Q: The target is an ester cyclase from Ktedonobacterales: MLTEANKAVARDFYEAIKAYNEGDELALERVLAPSFVNHRPLAGQTPDIEGLKLPAFHQAFSQIHVTILDQIAEEDKVVDVTAWSLLHTGEFMGVPATGKRISYTEINVLRVVDGMVVERWGLPDEIHILQQLGIVSLQA

The starting nanobody, numbered sequentially like the target, is: QLQLVESGGGLVQAGGSMRLSCAASRNIDDYYVGWHRQAPGKQRELVAKIGADAANYADSVKGRFTISRDNTKNTVYLQMNSLKVEDTAVYYCAAFRRRSTEDYWGQGTQVTVSS

A: Every structure and binding outcome here is predicted, and none is measured.

Q: Claim: the A54H mutant and its parent, the starting nanobody, bind about equally. True or false?

A: False; predicted binding is far worse. Ala54 in the binder's CDR2 rests against target Asp114. With the bulkier histidine there is no reliable pose, so the cause is unclear.

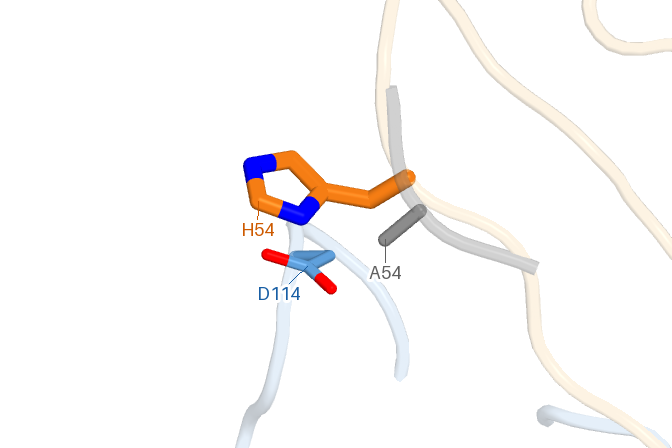
A54H beside target Asp114, with the old side chain gray, the new one orange and target residues blue. Dashes in these pictures mark polar contacts in a single prediction; the text follows the consensus of the predictions, so the two can differ.

Q: Is R99S better, worse or the same as the parent?

A: Far worse, as modelled. Arg99 in the binder's CDR3 forms a salt bridge with target Asp12. Serine has neither the charge nor the reach, which may be why the mutant finds no convincing placement.

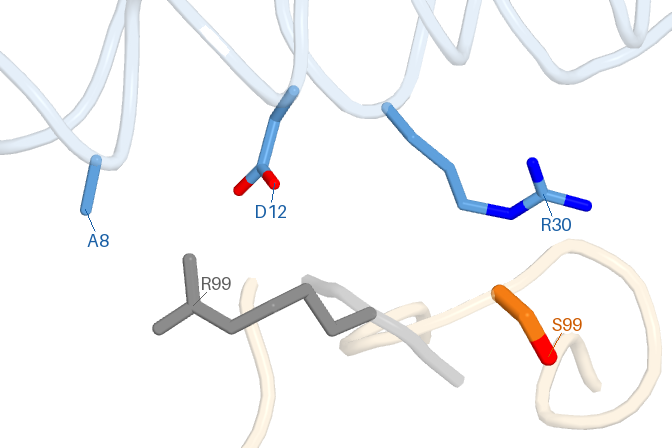
R99S overlaid on the parent's pose, with target Ala8, Asp12 and Arg30.

Q: With A54G and R99G, is binding tightened or loosened?

A: Greatly loosened, by the prediction, and the pose is uncertain. The glycines remove the side chains that meet target Asp114 and Asp12, and could make both loops floppier. Either mutation could be responsible.

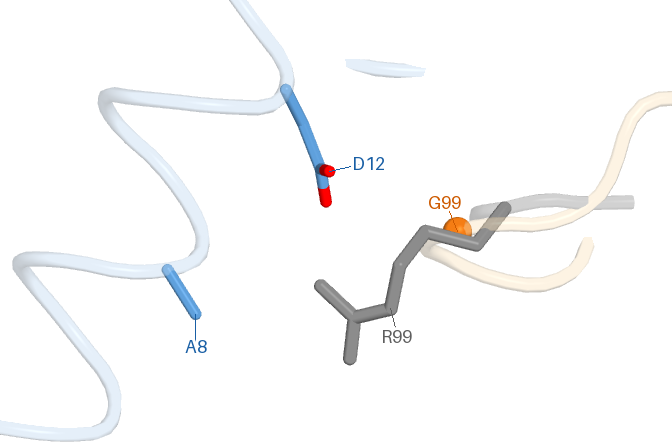
R99G near target Ala8 and Asp12.

Q: Give a verdict on Y57R with D103G: tighter, looser or the same?

A: Much looser in the model, with no dependable pose. Binder Tyr57 in CDR2 only grazes target Pro34 and Ser35, whereas binder Asp103 in CDR3 lies against target Leu26 and pairs with target Arg30. Losing that salt bridge is a plausible cause, though the mutations come together.

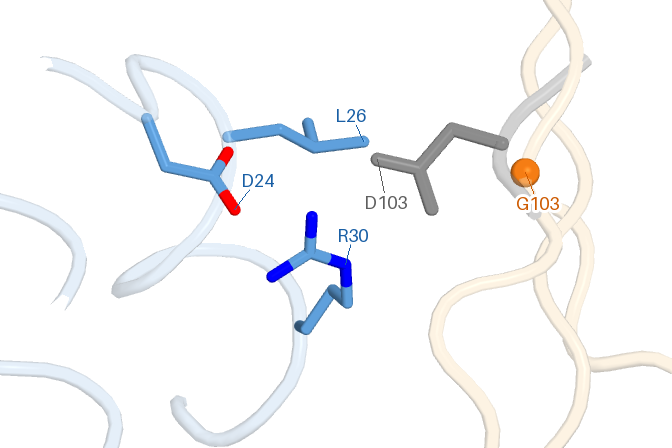
D103G overlaid on the parent's pose, with target Asp24, Leu26 and Arg30.

Q: Does D103A outperform the parent?

A: No, it is predicted to underperform badly, without a clear binding position. This isolates binder Asp103, suggesting that its attraction to target Arg30 outweighs any repulsion from nearby target Asp24.

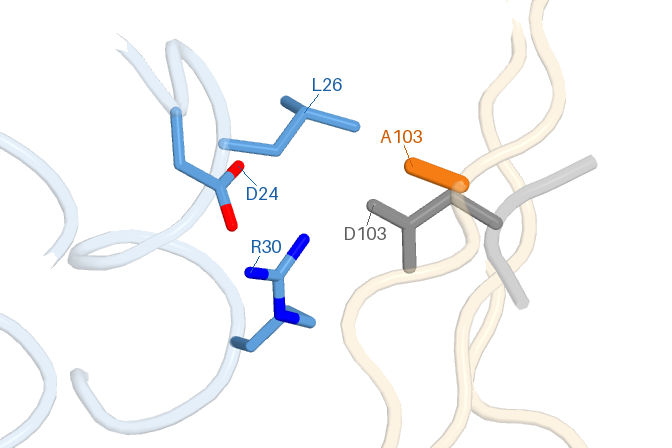
D103A among target Asp24, Leu26 and Arg30.

Q: Claim: F96H and the parent bind about equally. True or false?

A: False; the mutant is predicted to bind better and becomes the parent. In CDR3, either ring lies against target Arg30, but the smaller, more polar histidine may suit this charged patch. Elsewhere, binder Tyr57 gains a backbone hydrogen bond with target Ser35, and binder Arg98 moves its salt bridge from target Asp12 to Asp114. Binder Lys49 loses its bond to target Leu32, so the gain may reflect a wider readjustment.

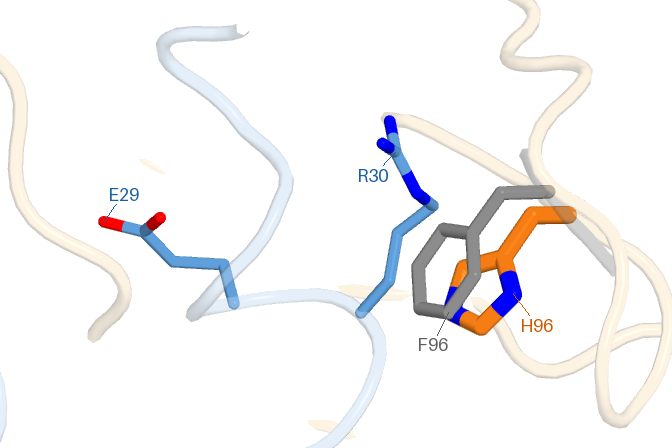
F96H beside target Glu29 and Arg30.

Q: Is R99D with T101W better, worse or the same as this parent?

A: Far worse, by prediction, with no trustworthy pose. R99D puts a negative charge where the binder pairs with target Asp12, inviting repulsion. T101W adds a large ring to CDR3 where threonine just brushes target Arg30. Their effects cannot be separated.

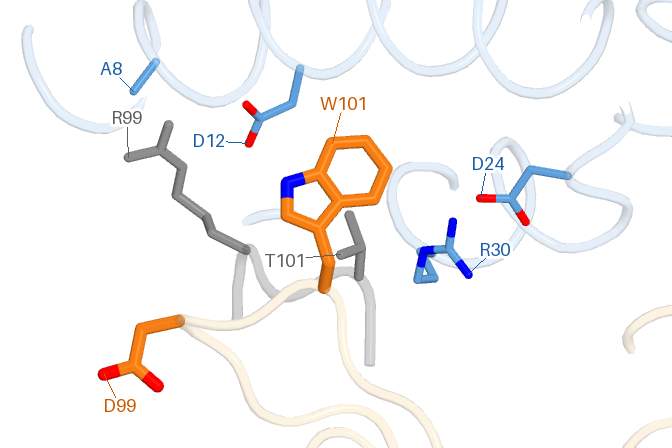
R99D and T101W overlaid on the parent's pose, with target Ala8, Asp12, Asp24 and Arg30.

Q: With Y32A and D53N, is binding tightened or loosened?

A: Loosened, going by the model. Tyr32 in the binder's CDR1 hydrogen-bonds to the backbone of target Asp114 and leans on target Met116; alanine keeps neither contact. In CDR2, D53N replaces a like charge near target Asp114 with a hydrogen bond, which looks helpful but does not rescue the pair. Binder Arg98 also returns to target Asp12, and binder Tyr57 loses its backbone bond.

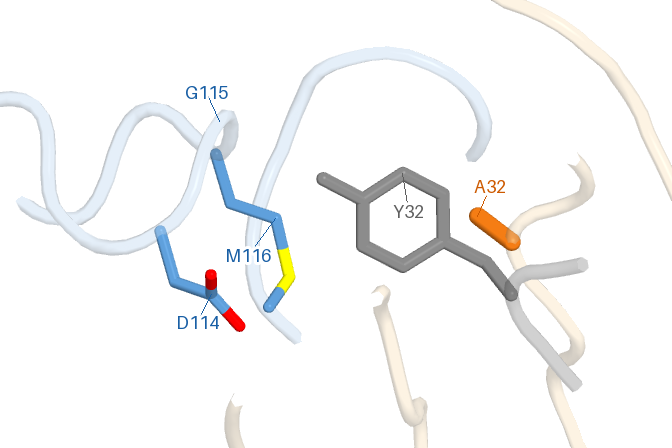
Y32A beside target Asp114, Gly115 and Met116.

Q: What is the verdict on Y32K: tighter, looser or the same?

A: Far looser, as computed, and the nanobody cannot be placed reliably. Lysine might seem a match for target Asp114, but the tyrosine bonds to that residue's backbone and covers target Met116. A flexible, charged chain probably replaces it poorly.

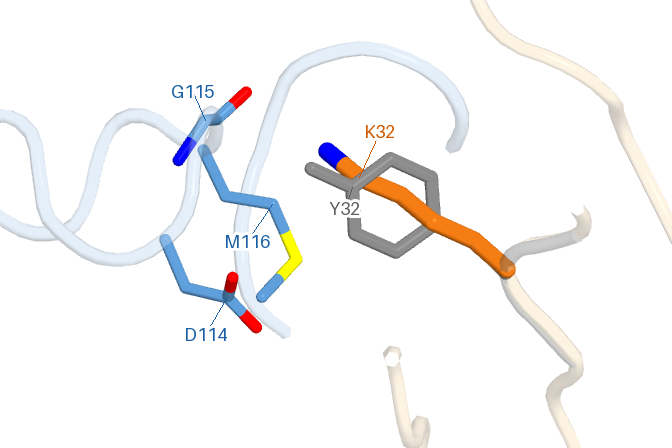
Y32K overlaid on the parent's pose, with target Asp114, Gly115 and Met116.

Q: Does the mutant with K49W and A58F outperform the parent?

A: No, it is expected to fall far short, and has no settled pose. Binder Lys49 in CDR2 hydrogen-bonds to the backbone of target Glu29 and Arg30 while lying against target Pro34 and Met116. Tryptophan is unlikely to reproduce that. Binder Ala58 only skims target Pro34 and Ser35, but phenylalanine could crowd them, so both mutations are suspects.

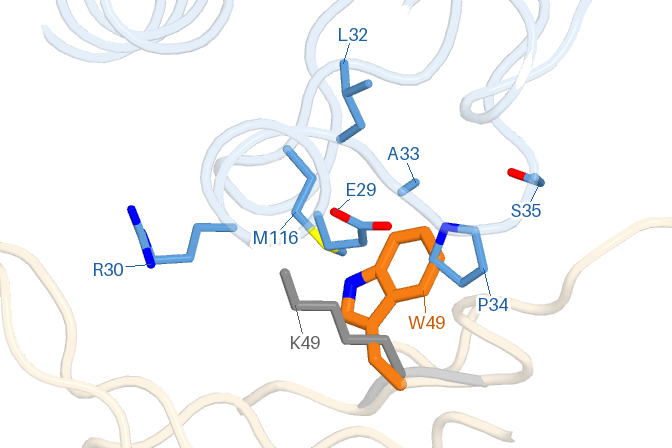
K49W overlaid on the parent's pose, with target Glu29, Arg30, Pro34 and Met116.

Q: Claim: A54H with Y57Q binds about as well as the parent. True or false?

A: False; predicted binding is better, and both mutations carry forward. Where alanine now hardly reaches target Asp114, binder His54 nestles against target Val113 and Asp114, and its backbone hydrogen-bonds to the latter. Binder Gln57 gives up the backbone bond to target Ser35. Since A54H alone fares badly in the starting design, its effect seems to depend on Y57Q, F96H or both.

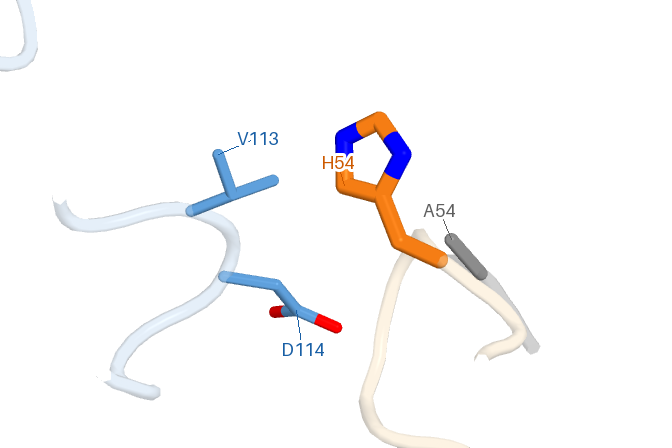
A54H beside target Val113 and Asp114.

Q: On this new parent, is Y32K better, worse or the same?

A: Again far worse in the prediction, with no credible pose. Binder Tyr32 still meets target Met116 and the backbone of target Asp114, and the altered CDR2 apparently cannot make up for its replacement.

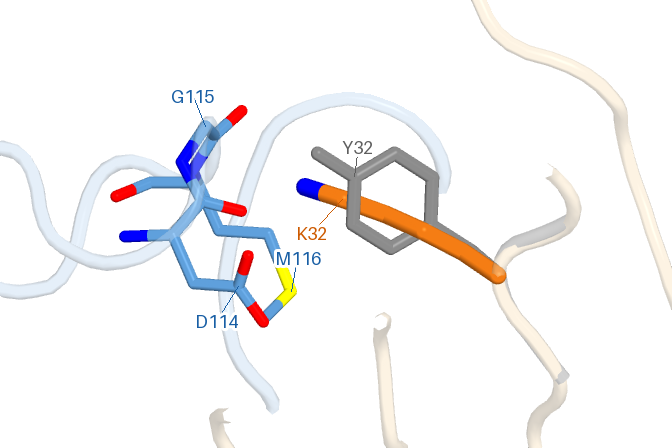
Y32K overlaid on the new parent's pose, with target Asp114, Gly115 and Met116.

Q: With R99Y, is binding tightened or loosened?

A: Sharply loosened, the model suggests. The tyrosine touches Ala8 and Asp12 on a target helix, but the salt bridge to Asp12 is gone. Together with the serine result, this implies that the position needs positive charge, and that contact alone is insufficient.

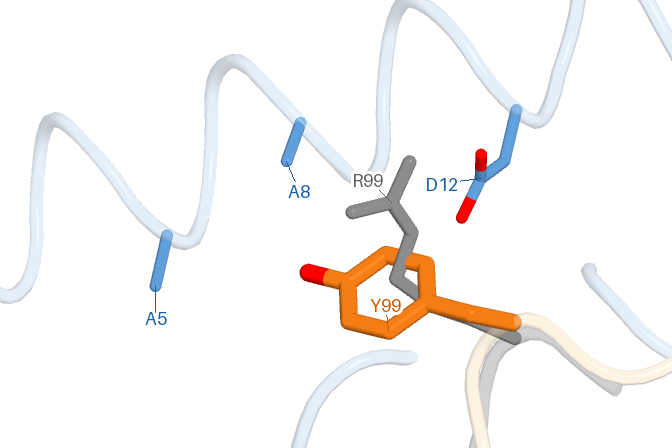
R99Y near target Ala5, Ala8 and Asp12.

Q: Give a verdict on N56P with H96Q: tighter, looser or the same?

A: Much looser, as predicted, with the pose unresolved. Binder Asn56 in CDR2 sits against target Ala33 and Pro34 and hydrogen-bonds to target Ser35. Proline lacks that polar side chain and constrains the backbone, while H96Q removes the ring against target Arg30. Neither can be blamed alone.

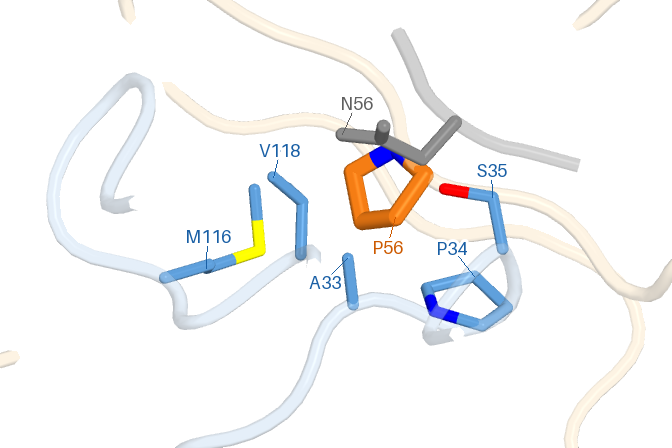
N56P overlaid on the parent's pose, with target Ala33, Pro34 and Ser35.

Q: Does Y32I outperform the parent?

A: No, it underperforms in the model. Isoleucine keeps the hydrophobic contact with target Met116 but loses the hydrogen bond to the backbone of target Asp114, even though binder Arg98 picks one up. Tyrosine probably suits the site because it provides both packing and a hydroxyl.

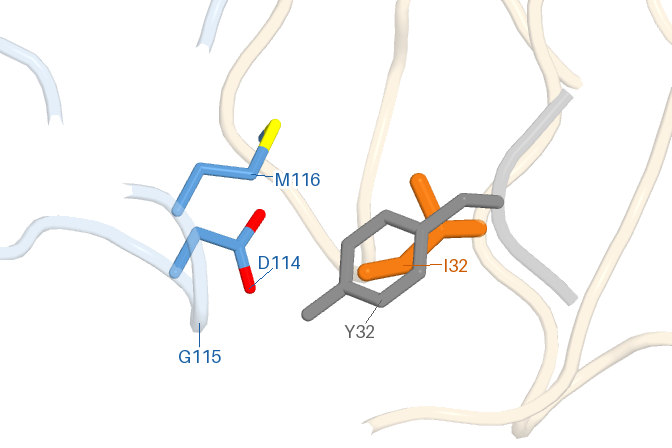
Y32I beside target Asp114, Gly115 and Met116.

Q: Claim: T101A and the parent bind about equally. True or false?

A: True, about equally by prediction, so the parent stays. Binder Thr101 makes only glancing contact with target Arg30, and the alanine hydrogen-bonds to that arginine through its own backbone. The threonine side chain seems to contribute little here.

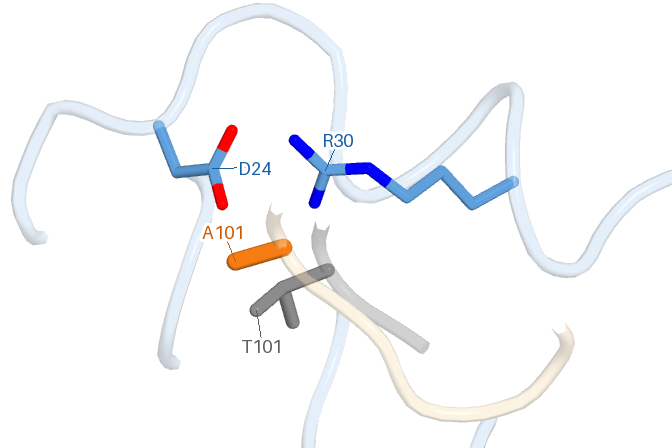
T101A near target Asp24 and Arg30.

Q: Is G51S better, worse or the same as the parent?

A: Better, as computed, and it becomes the parent. Gly51 in the binder's CDR2 scarcely meets target Asp114, whereas serine hydrogen-bonds to it, apparently replacing backbone bonds from binder Ala52 and Asp53. A small hydroxyl is a natural partner for this acidic residue. Other shifts may contribute, including binder His36 settling against target Glu29 and binder Arg98 bonding to the backbone of target Asp114.

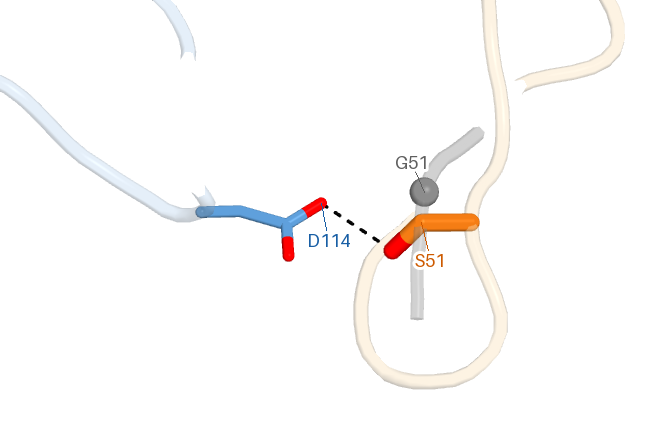
G51S beside target Asp114.

Q: With H96Y, is binding tightened or loosened?

A: Loosened, according to the prediction. Tyrosine keeps the contact with target Arg30 and adds target Leu26, but binder Arg98 loses its salt bridge and hydrogen bond to target Asp114. That bridge is also absent with the original phenylalanine, so a larger ring may shift CDR3 unfavorably.

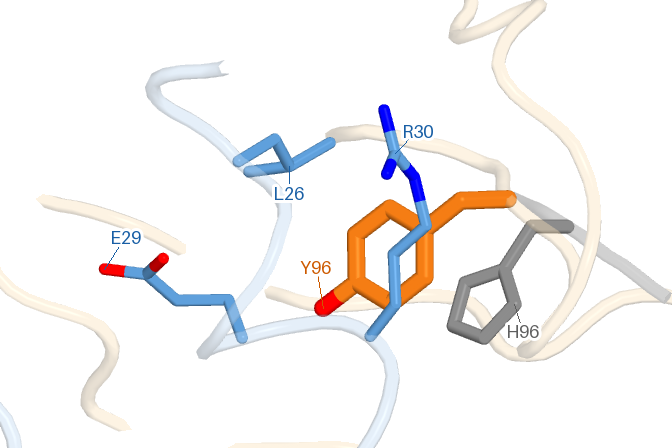
H96Y among target Leu26, Glu29 and Arg30.

Q: Which design is best overall?

A: The one carrying G51S, A54H, Y57Q and F96H. It is predicted to bind far better than the start, with moderate confidence in its interface: QLQLVESGGGLVQAGGSMRLSCAASRNIDDYYVGWHRQAPGKQRELVAKISADHANQADSVKGRFTISRDNTKNTVYLQMNSLKVEDTAVYYCAAHRRRSTEDYWGQGTQVTVSS

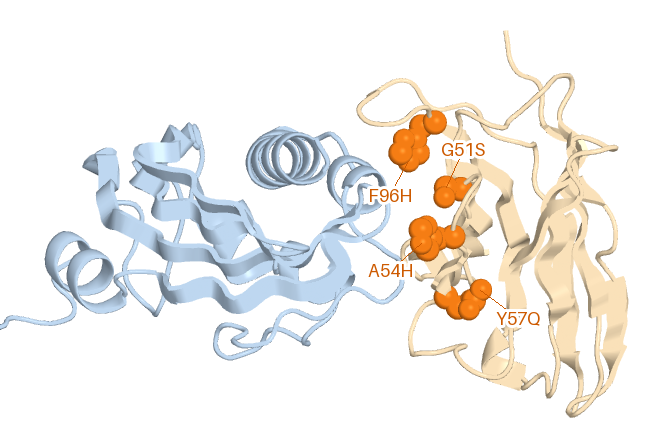
The final complex, with the target pale blue, the binder pale orange and side chains that differ from the start as orange spheres.

Q: What does this target want from a binder?

A: The predictions favor opposite charges at three points: binder Arg99 against target Asp12, binder Asp103 against target Arg30, and binder Arg98 against target Asp114. They also favor surrounding that last aspartate with hydrogen-bond donors, namely binder Ser51, Tyr32 and, in this background, His54. The tyrosine's ring also covers target Met116, while a compact histidine at binder position 96 suits target Arg30.

Binder Lys49 and Asn56 supply hydrogen bonds along the target stretch from Glu29 to Ser35, although neither is mutated alone. Framework residues His36, Leu46 and Trp105 add packing against the target's Leu26, Glu29 and Pro34.

The predictions disfavor removing the charge at binder position 99 or 103, replacing the tyrosine at 32, and putting a larger ring at 96. Extra packing does not appear to repay a lost salt bridge.